Side-chain changes in an antibody Fv against a bacterial DUF7716 domain-containing protein

Target sequence: MNTLQGLQALITEKQGLPKVGWIFVDKNFDKTSAVALLGAVFHIPENEDDEFYGEDYLASWLEIPTFLAVIELRGKQLKDPNVEDIANAAVYYLENDDFLE

Starting Fv: VH: EVQLVESGGGLVQPGGSLRLSCAASGFTLDLATFNWVRQAPGKGLEWVGEIMILFDLSTTHYAESVKGRFTISRDDSKNSLYLQMNSLKTEDTAVYYCARRVLPLGKKQRKQYDMSPWGQGTTVTVSS VL: DIVMTQTPLSLSVTPGQPASISCKSSQSFLRKLRLKYLNWVLQKPGQSPQRLIYEASNRASGVPDRFSGSGSGTDFTLKISRVEAEDVGVYYCMQTYGDPTFGQGTKLEIK

Backbone model:
């Protein structure tokens, strides 16, 4: 399991993420809080055992292509979006099952 | 109607170059991966490479057998994808298909994890 | 790369008889998230490949219910309960979780 502390670290490492699969957060994490996402622990499975662990003991957050699309669209909407802009867009997606536009 | 139409196939000598086109209609090139898949005469299907398109971001990935020789690109103004094939070998002789995989993003897109649609294919023959 | 191995590579079937095609993957698809990436395509004579079964067991639109997909882990099966003349072609299992890979194909012919 690859773990990253904070949303900024996850954004910085985005090009090294797997092509497919889920990004997990801790069980019972408040996915509706953009502020909480800034300091969240993100878990990225590296193998099948990690995927089982994430499914059983963690909470799914965003699929990797969804996360990348959120960042890309926000960059089109705002010049040089900060980590809070990305957090707000991610929360919007989770609440609406659609991109913030 | 969602369609993909390949073109640009032909006869070329070993070491030559050829550019294939995949024209999309009924949808725009976005939030999808587009795949090139080939089929040698009498053989099965072999994945060649892909381009993943997320708005203005595009990333490419290639099979080891074609890496460094083949390049996939997009042209949004023509709603088309290209496969540039350089340093062609007789082993590259095949029918070349393009196929779409819609990414499971947003409520307006049907989630799709396989390839559909497929184009009709275009034939490349590499022969002396 | 995930290797997909099909057996048999060829079937000759009397119309009305069942057919079964096996596909074995080099990596496990036990999880429901990975099963979404396990698929079957059909290539009829002279045609391009077409979607047959997606997400391991779901029939594509217009596919008759005599076709069924099943399996998990490393072992997957496509079954045709009663083969008809229109079913001739080459059947491929494939995965799209990693770089896409296909089985070798199984050619179905009518006796």
């Amino acid at each position: 399991m690859n773990t990253l502390q904070g949303l900024q670290a996850l954004i910085t490492e985005k090009q090294g993420l797997p092509k497919v699969g889920w990004i997990f957060v801790d069980k019972n994490f408040d996915k509706t809080s953009a502020v909480a996402l800034l300091g969240a622990v993100f878990h990225i499975p590296e193998n099948e055992d990690d995927e089982f662990y994430g499914e059983d003991y963690l909470a799914s957050w965003l699929e990797i292509p969804t996360f990348l699309a959120v960042i890309e669209l926000r960059g089109k909407q705002l010049k040089d979006p900060n980590v809070e802009d990305i957090a707000n867009a991610a929360v919007y997606y989770l609440e609406n099952d659609d991109f913030l536009e | 109607e969602v369609q993909l139409v390949e073109s640009g196939g032909g006869l070329v000598q070993p070491g030559g170059s050829l550019r294939l086109s995949c024209a999309a209609s009924g949808f725009t090139l976005d939030l999808a991966t587009f795949n090139w898949v080939r089929q040698a005469p009498g053989k099965g299907l072999e994945w060649v490479g892909e381009i993943m398109i997320l708005f203005d971001l595009s990333t490419t990935h290639y099979a080891e057998s074609v890496k460094g020789r083949f390049t996939i690109s997009r042209d949004d103004s023509k709603n088309s994808l290209y496969l540039q094939m350089n340093s062609l070998k007789t082993e590259d002789t095949a029918v070349y298909y393009c196929a779409r995989r819609v990414l499971p993003l947003g409520k307006k897109q049907r989630k799709q994890y396989d390839m559909s649609p497929w184009g009709q294919g275009t034939t490349v023959t590499v022969s002396s | 790369d995930i290797v997909m191995t099909q057996t048999p590579l060829s079937l000759s079937v009397t119309p009305g008889q069942p057919a079964s095609i096996s596909c074995k993957s080099s990596q496990s698809f036990l999880r429901k998230l990975r099963l979404k990436y396990l698929n079957w395509v059909l290539q009829k004579p002279g045609q391009s490949p077409q979607r047959l079964i997606y997400e391991a067991s779901n029939r594509a639109s217009g596919v008759p219910d005599r076709f069924s997909g099943s399996g998990s882990g490393t072992d997957f099966t496509l079954k045709i309960s009663r083969v008809e003349a229109e079913d001739v072609g080459v059947y491929y299992c494939m995965q799209t979780y990693g770089d896409p890979t296909f089985g070798q194909g199984t050619k179905l012919e009518i006796k």

Numbering runs sequentially along each chain. Antibody residues are labelled heavy-chain or light-chain, and all others belong to the target. Every structure and outcome here is computed, and none is confirmed by experiment.

The site on the DUF7716 protein combines a nonpolar patch with many acidic residues. CDR-H2 lies against helical residues L68, A69, E72, L73 and K76, while CDR-H3 reaches P65, Y93 and the loop containing D97 and F99. CDR-L1 faces E48, E51, F52 and E55, and CDR-L3 meets K19 and V20. Each step is compared with the reference, the best design so far, beginning with the starting Fv.

1. The binder is changed from F to N at heavy-chain position 55, and the predicted result is impaired binding. Phenylalanine rests against A69, E72, L73 and K76, whereas asparagine reaches only K76. Heavy-chain D56 also loses its salt bridge to K76. A small polar amide probably covers this helical surface poorly, and new contacts elsewhere do not compensate. Phenylalanine stays.

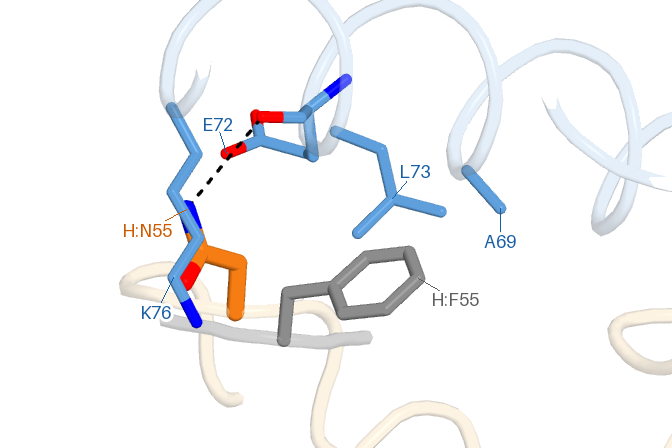
Heavy-chain F55 (old side chain, gray) to N (new, orange), with target A69, E72, L73 and K76 (blue). These views use one predicted model apiece and draw its polar contacts as dashes; the discussion ignores those that don't recur across predictions.

2. The variant with K to H at heavy-chain position 108 is predicted to bind about as strongly as the reference. Lysine only grazes D98, and histidine makes no lasting contact, so there seems to be little to lose here. The change is not kept.

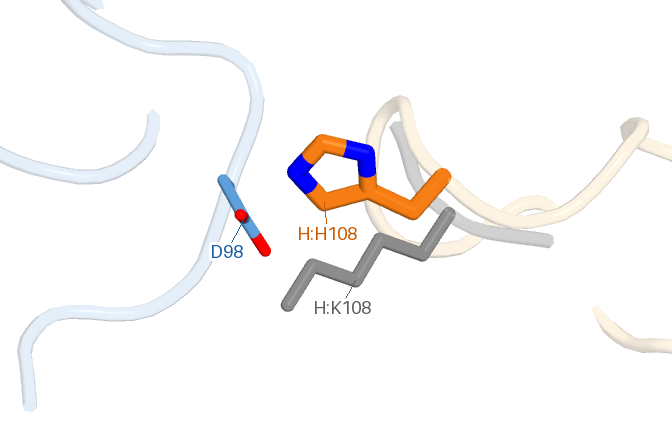
Heavy-chain K108 to H, with target D98.

3. Set against the reference, the variant with S to D at heavy-chain position 116 is modelled as an equivalent binder. Neither side chain holds a contact with the target, which may explain why the added charge is tolerated. The reference stands.

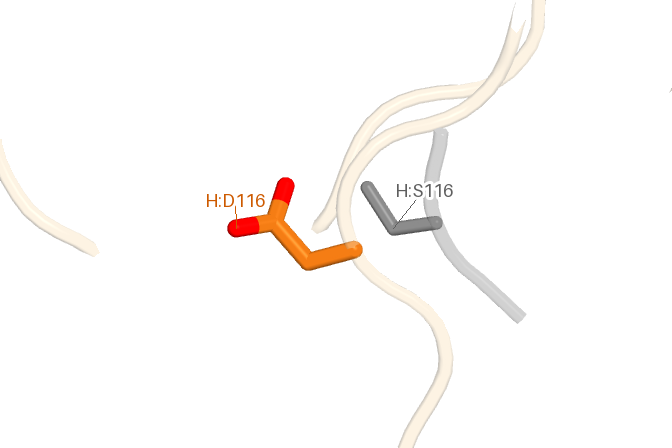
Heavy-chain S116 to D, with no target residue near enough to show.

4. Changing K to Y at heavy-chain position 111 has no net effect on computed binding. Lysine brushes D97 and tyrosine brushes E63, so one marginal contact replaces another. Lysine is retained.

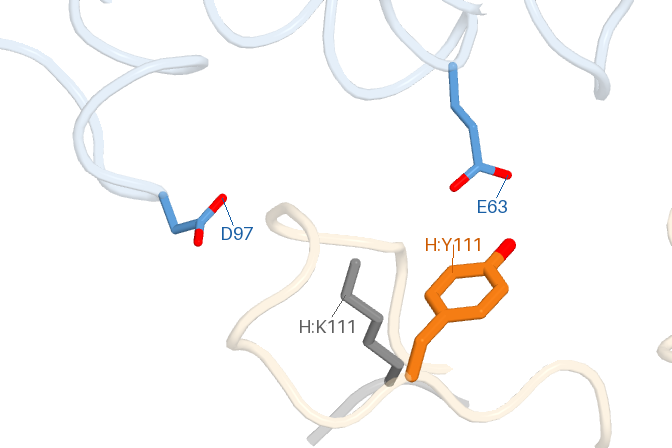
Heavy-chain K111 to Y, with target E63 and D97.

5. With D to W at heavy-chain position 56, the Fv is expected to bind about as strongly as the reference. Aspartate forms a salt bridge with K76 but sits near the like charge of E72. Tryptophan gives up both the attraction and the repulsion and lies against E72, L73 and K76, while heavy-chain F55 loses contact with E72. Gains and losses plausibly cancel, and aspartate stays.

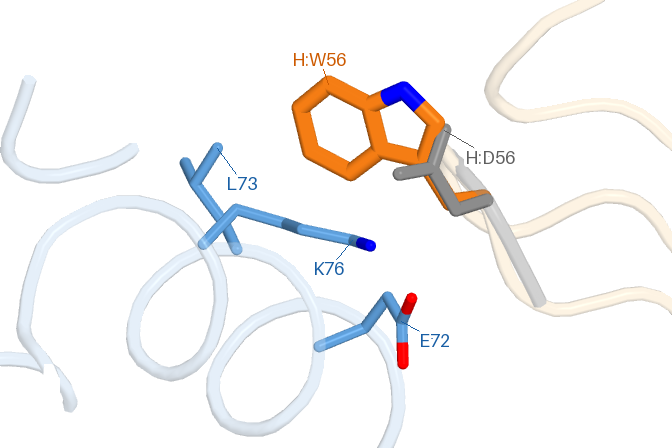
Heavy-chain D56 to W, with target E72, L73 and K76.

6. The variant with G to D at heavy-chain position 106, compared with the reference, is a predicted equal. The glycine backbone hydrogen-bonds to Y93, whereas aspartate leans on F99. Elsewhere in the loop, heavy-chain K111 and Y113 engage E63, but heavy-chain L105 leaves P65 and T66. This looks like an even exchange, and it is not adopted.

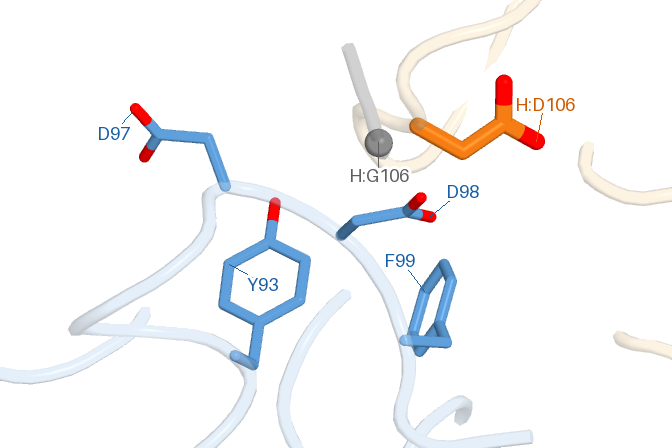
Heavy-chain G106 to D, with target Y93, D97, D98 and F99.

7. The binder is changed from D to E at heavy-chain position 56, with no net effect on predicted binding. The longer acid keeps the salt bridge to K76 and avoids the close approach to E72, suggesting that this repulsion costs little. The reference is unchanged.

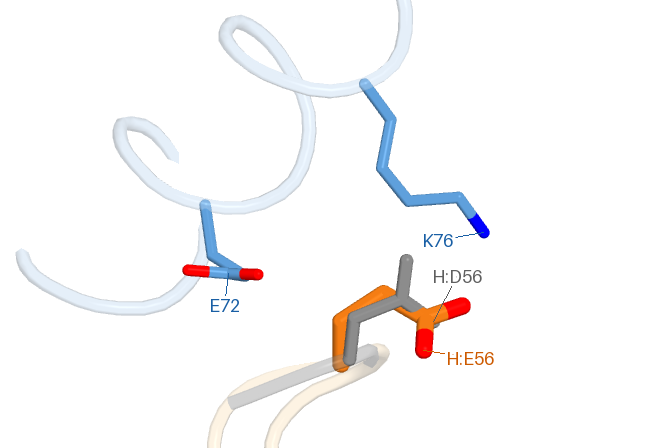
Heavy-chain D56 to E, with target E72 and K76.

8. The variant with L to I at heavy-chain position 57 is computed to bind less strongly than the reference. Both side chains touch E72, but the backbone hydrogen bond to it disappears, as does the contact of heavy-chain L105 with P65. Isoleucine branches next to the backbone and may disturb its placement against the helix. Leucine stays.

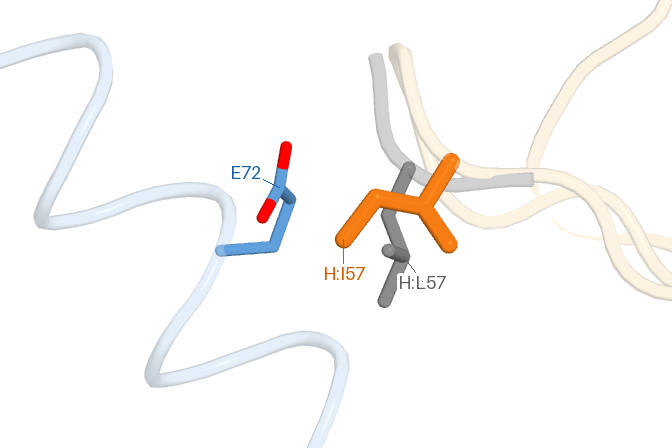
Heavy-chain L57 to I, with target E72.

9. With L to K at heavy-chain position 54 and K to V at heavy-chain position 108, the variant is a far weaker predicted binder than the reference. The original leucine sits on L68 and A69, while the original lysine only skims D98. The variant cannot be placed reliably on the target, so its contacts are unknown. A charge on the nonpolar patch is a plausible cause, but neither change is tested alone. Both are discarded.

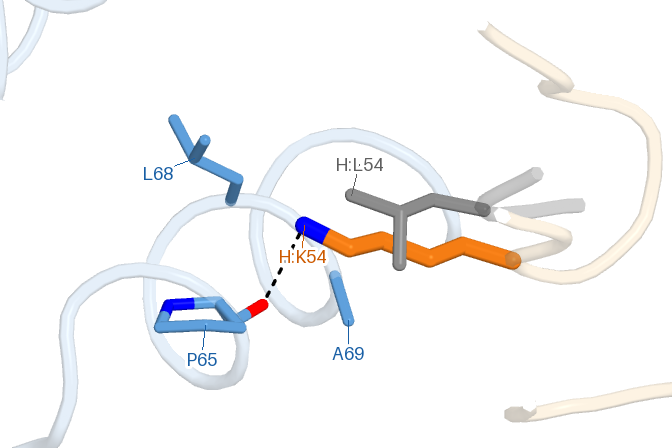
Heavy-chain L54 to K, with target P65, L68 and A69.

10. Changing L to D at light-chain position 33 enhances predicted binding. Leucine lies against W22, whereas aspartate has no stable target contact in this model. Its neighbour, light-chain R34, gains a salt bridge to E55 alongside the one to E51. The benefit may therefore be indirect, with the loop presenting its arginine better to the acidic helix. This variant becomes the reference.

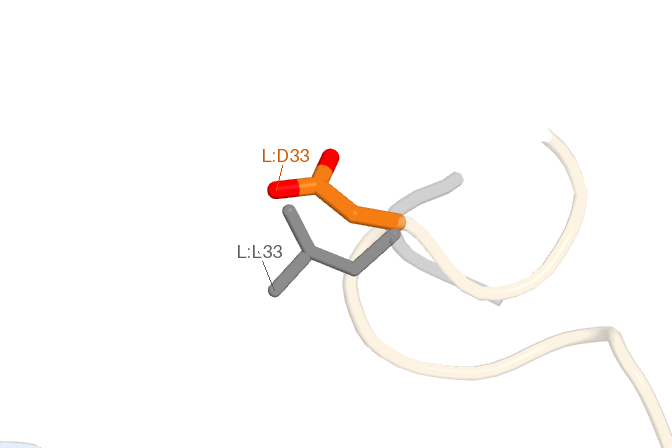
Light-chain L33 to D, with the old binder overlaid on the new pose and no target residue near enough to show.

11. The variant with F to Y at heavy-chain position 55 is expected to bind less strongly than the reference. Both rings contact A69, E72 and L73, but phenylalanine now also reaches F99, whereas tyrosine reaches K76. Heavy-chain L54 loses its contact with A69. Accommodating the hydroxyl may loosen the local fit in this background, and the change is dropped.

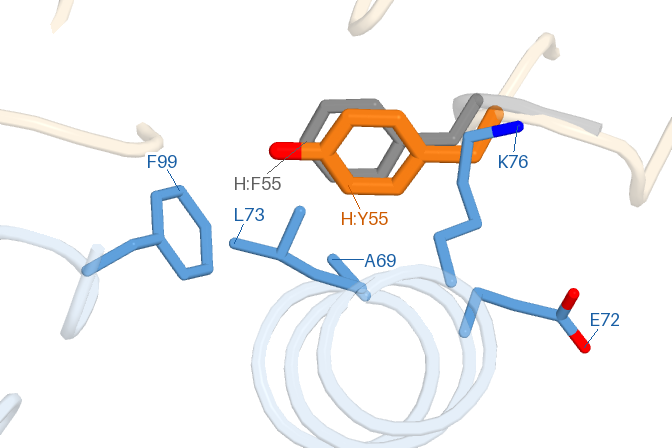
Heavy-chain F55 to Y, with target A69, E72, L73, K76 and F99.

12. Set against the reference, the variant with G to Y at heavy-chain position 106 is modelled as a weaker binder. Glycine here only brushes Y93, D97, D98 and F99. Tyrosine presses against D97, D98 and F99, and its neighbours gain backbone hydrogen bonds to Y93 and D97. These added contacts do not explain the loss. Glycine stays.

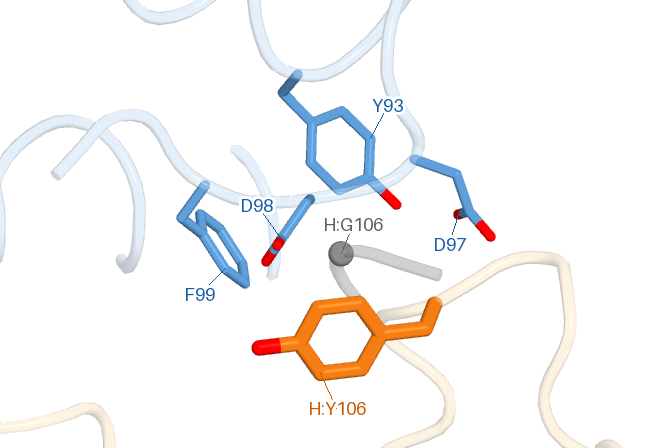
Heavy-chain G106 to Y, with target Y93, D97, D98 and F99 and the old binder overlaid on the new pose.

13. The binder is changed from K to Y at heavy-chain position 108 and from R to L at light-chain position 34. A large predicted impairment follows. Neither residue at the heavy-chain position has a persistent target contact. The light-chain arginine, however, forms salt bridges with E51 and E55, and leucine supplies nothing in their place. Lost charge pairing is a likely cause, although the changes are not separated. Neither is kept.

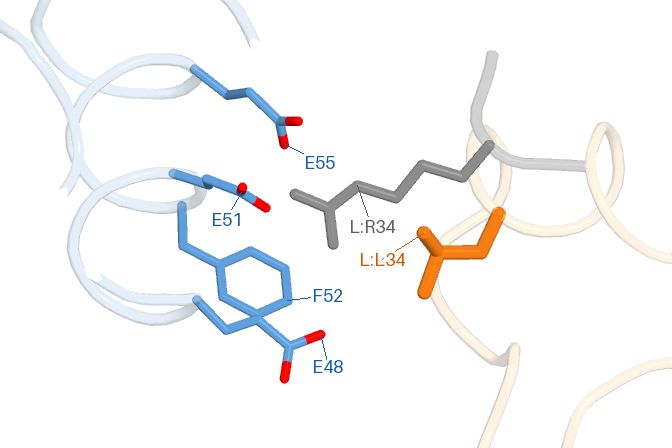
Light-chain R34 to L, with target E48, E51, F52 and E55.

14. The variant with F to Y at heavy-chain position 55 and T to G at light-chain position 96 is predicted to bind more strongly than the reference. Tyrosine again trades F99 for K76, and neither threonine nor glycine holds a target contact. Elsewhere, heavy-chain K108 gains a salt bridge and a backbone hydrogen bond to D98, and heavy-chain R110 pairs with D97. Since tyrosine alone is unfavorable in step 11, glycine makes the difference in its presence, perhaps by letting CDR-H3 settle against the acidic loop. Glycine alone is untested. Both changes enter the reference.

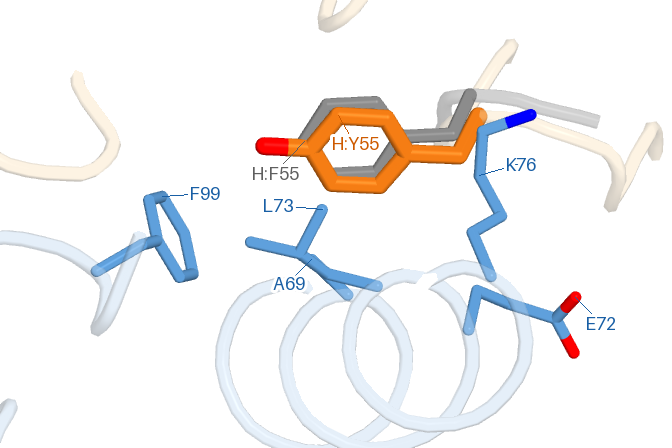
Heavy-chain F55 to Y in the paired change, with target A69, E72, L73, K76 and F99.

15. Compared with the reference, the variant with R to H at light-chain position 31 is a stronger predicted binder. Arginine forms a salt bridge with E55. Histidine instead fits against E48, E51 and F52, and its backbone hydrogen-bonds to E48. Light-chain L30 also engages E48 and F52. This closer fit apparently outweighs the losses, which include the hydrogen bond from light-chain Y97 to E51 and the salt bridge from light-chain D99 to K19. The change is kept.

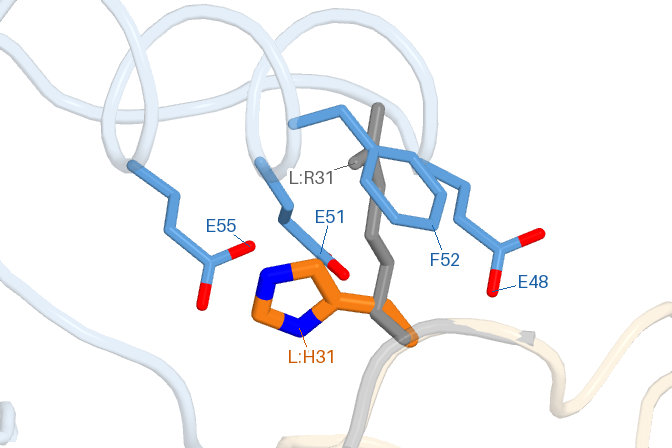
Light-chain R31 to H, with target E48, E51, F52 and E55 and the old binder overlaid on the new pose.

The best design carries heavy-chain Y55 with light-chain H31, D33 and G96. It is predicted to bind far more strongly than the starting Fv, and its interface is modelled with confidence.

Final Fv: VH: EVQLVESGGGLVQPGGSLRLSCAASGFTLDLATFNWVRQAPGKGLEWVGEIMILYDLSTTHYAESVKGRFTISRDDSKNSLYLQMNSLKTEDTAVYYCARRVLPLGKKQRKQYDMSPWGQGTTVTVSS VL: DIVMTQTPLSLSVTPGQPASISCKSSQSFLHKDRLKYLNWVLQKPGQSPQRLIYEASNRASGVPDRFSGSGSGTDFTLKISRVEAEDVGVYYCMQGYGDPTFGQGTKLEIK

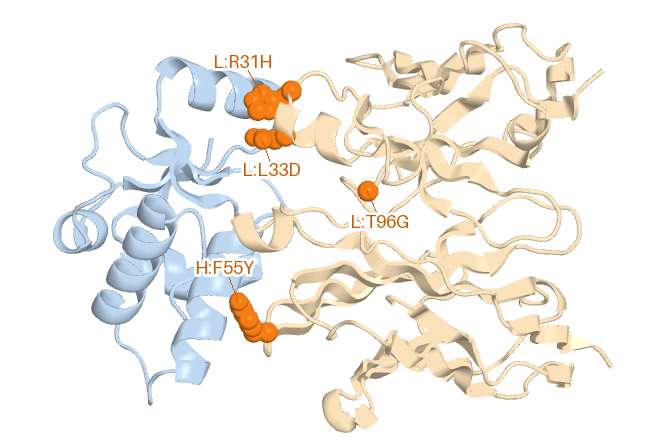
The final complex, with the target pale blue, the binder pale orange and side chains that differ from the start as orange spheres.

On the helical patch from P65 to K76, the predictions favor nonpolar cover from heavy-chain L54, L57 and L105, with an aromatic ring at heavy-chain position 55. Tyrosine is favored there only alongside light-chain G96. Heavy-chain position 56 is more permissive, accepting either acid or tryptophan.

Around this patch, the favored design matches the target's charges. Heavy-chain K108 and R110 meet D98 and D97, light-chain K32, R34 and K36 meet E55, E51 and E63, and heavy-chain E50 meets K19. CDR-L1 does better with light-chain H31 against the acidic helix and with light-chain D33, which hydrogen-bonds to W22 in the final model.

The predictions argue against asparagine at heavy-chain position 55, isoleucine at heavy-chain position 57 and tyrosine at heavy-chain position 106. Less certainly, because the evidence comes from paired changes, they also discourage placing a charge at heavy-chain position 54 or removing the one at light-chain position 34.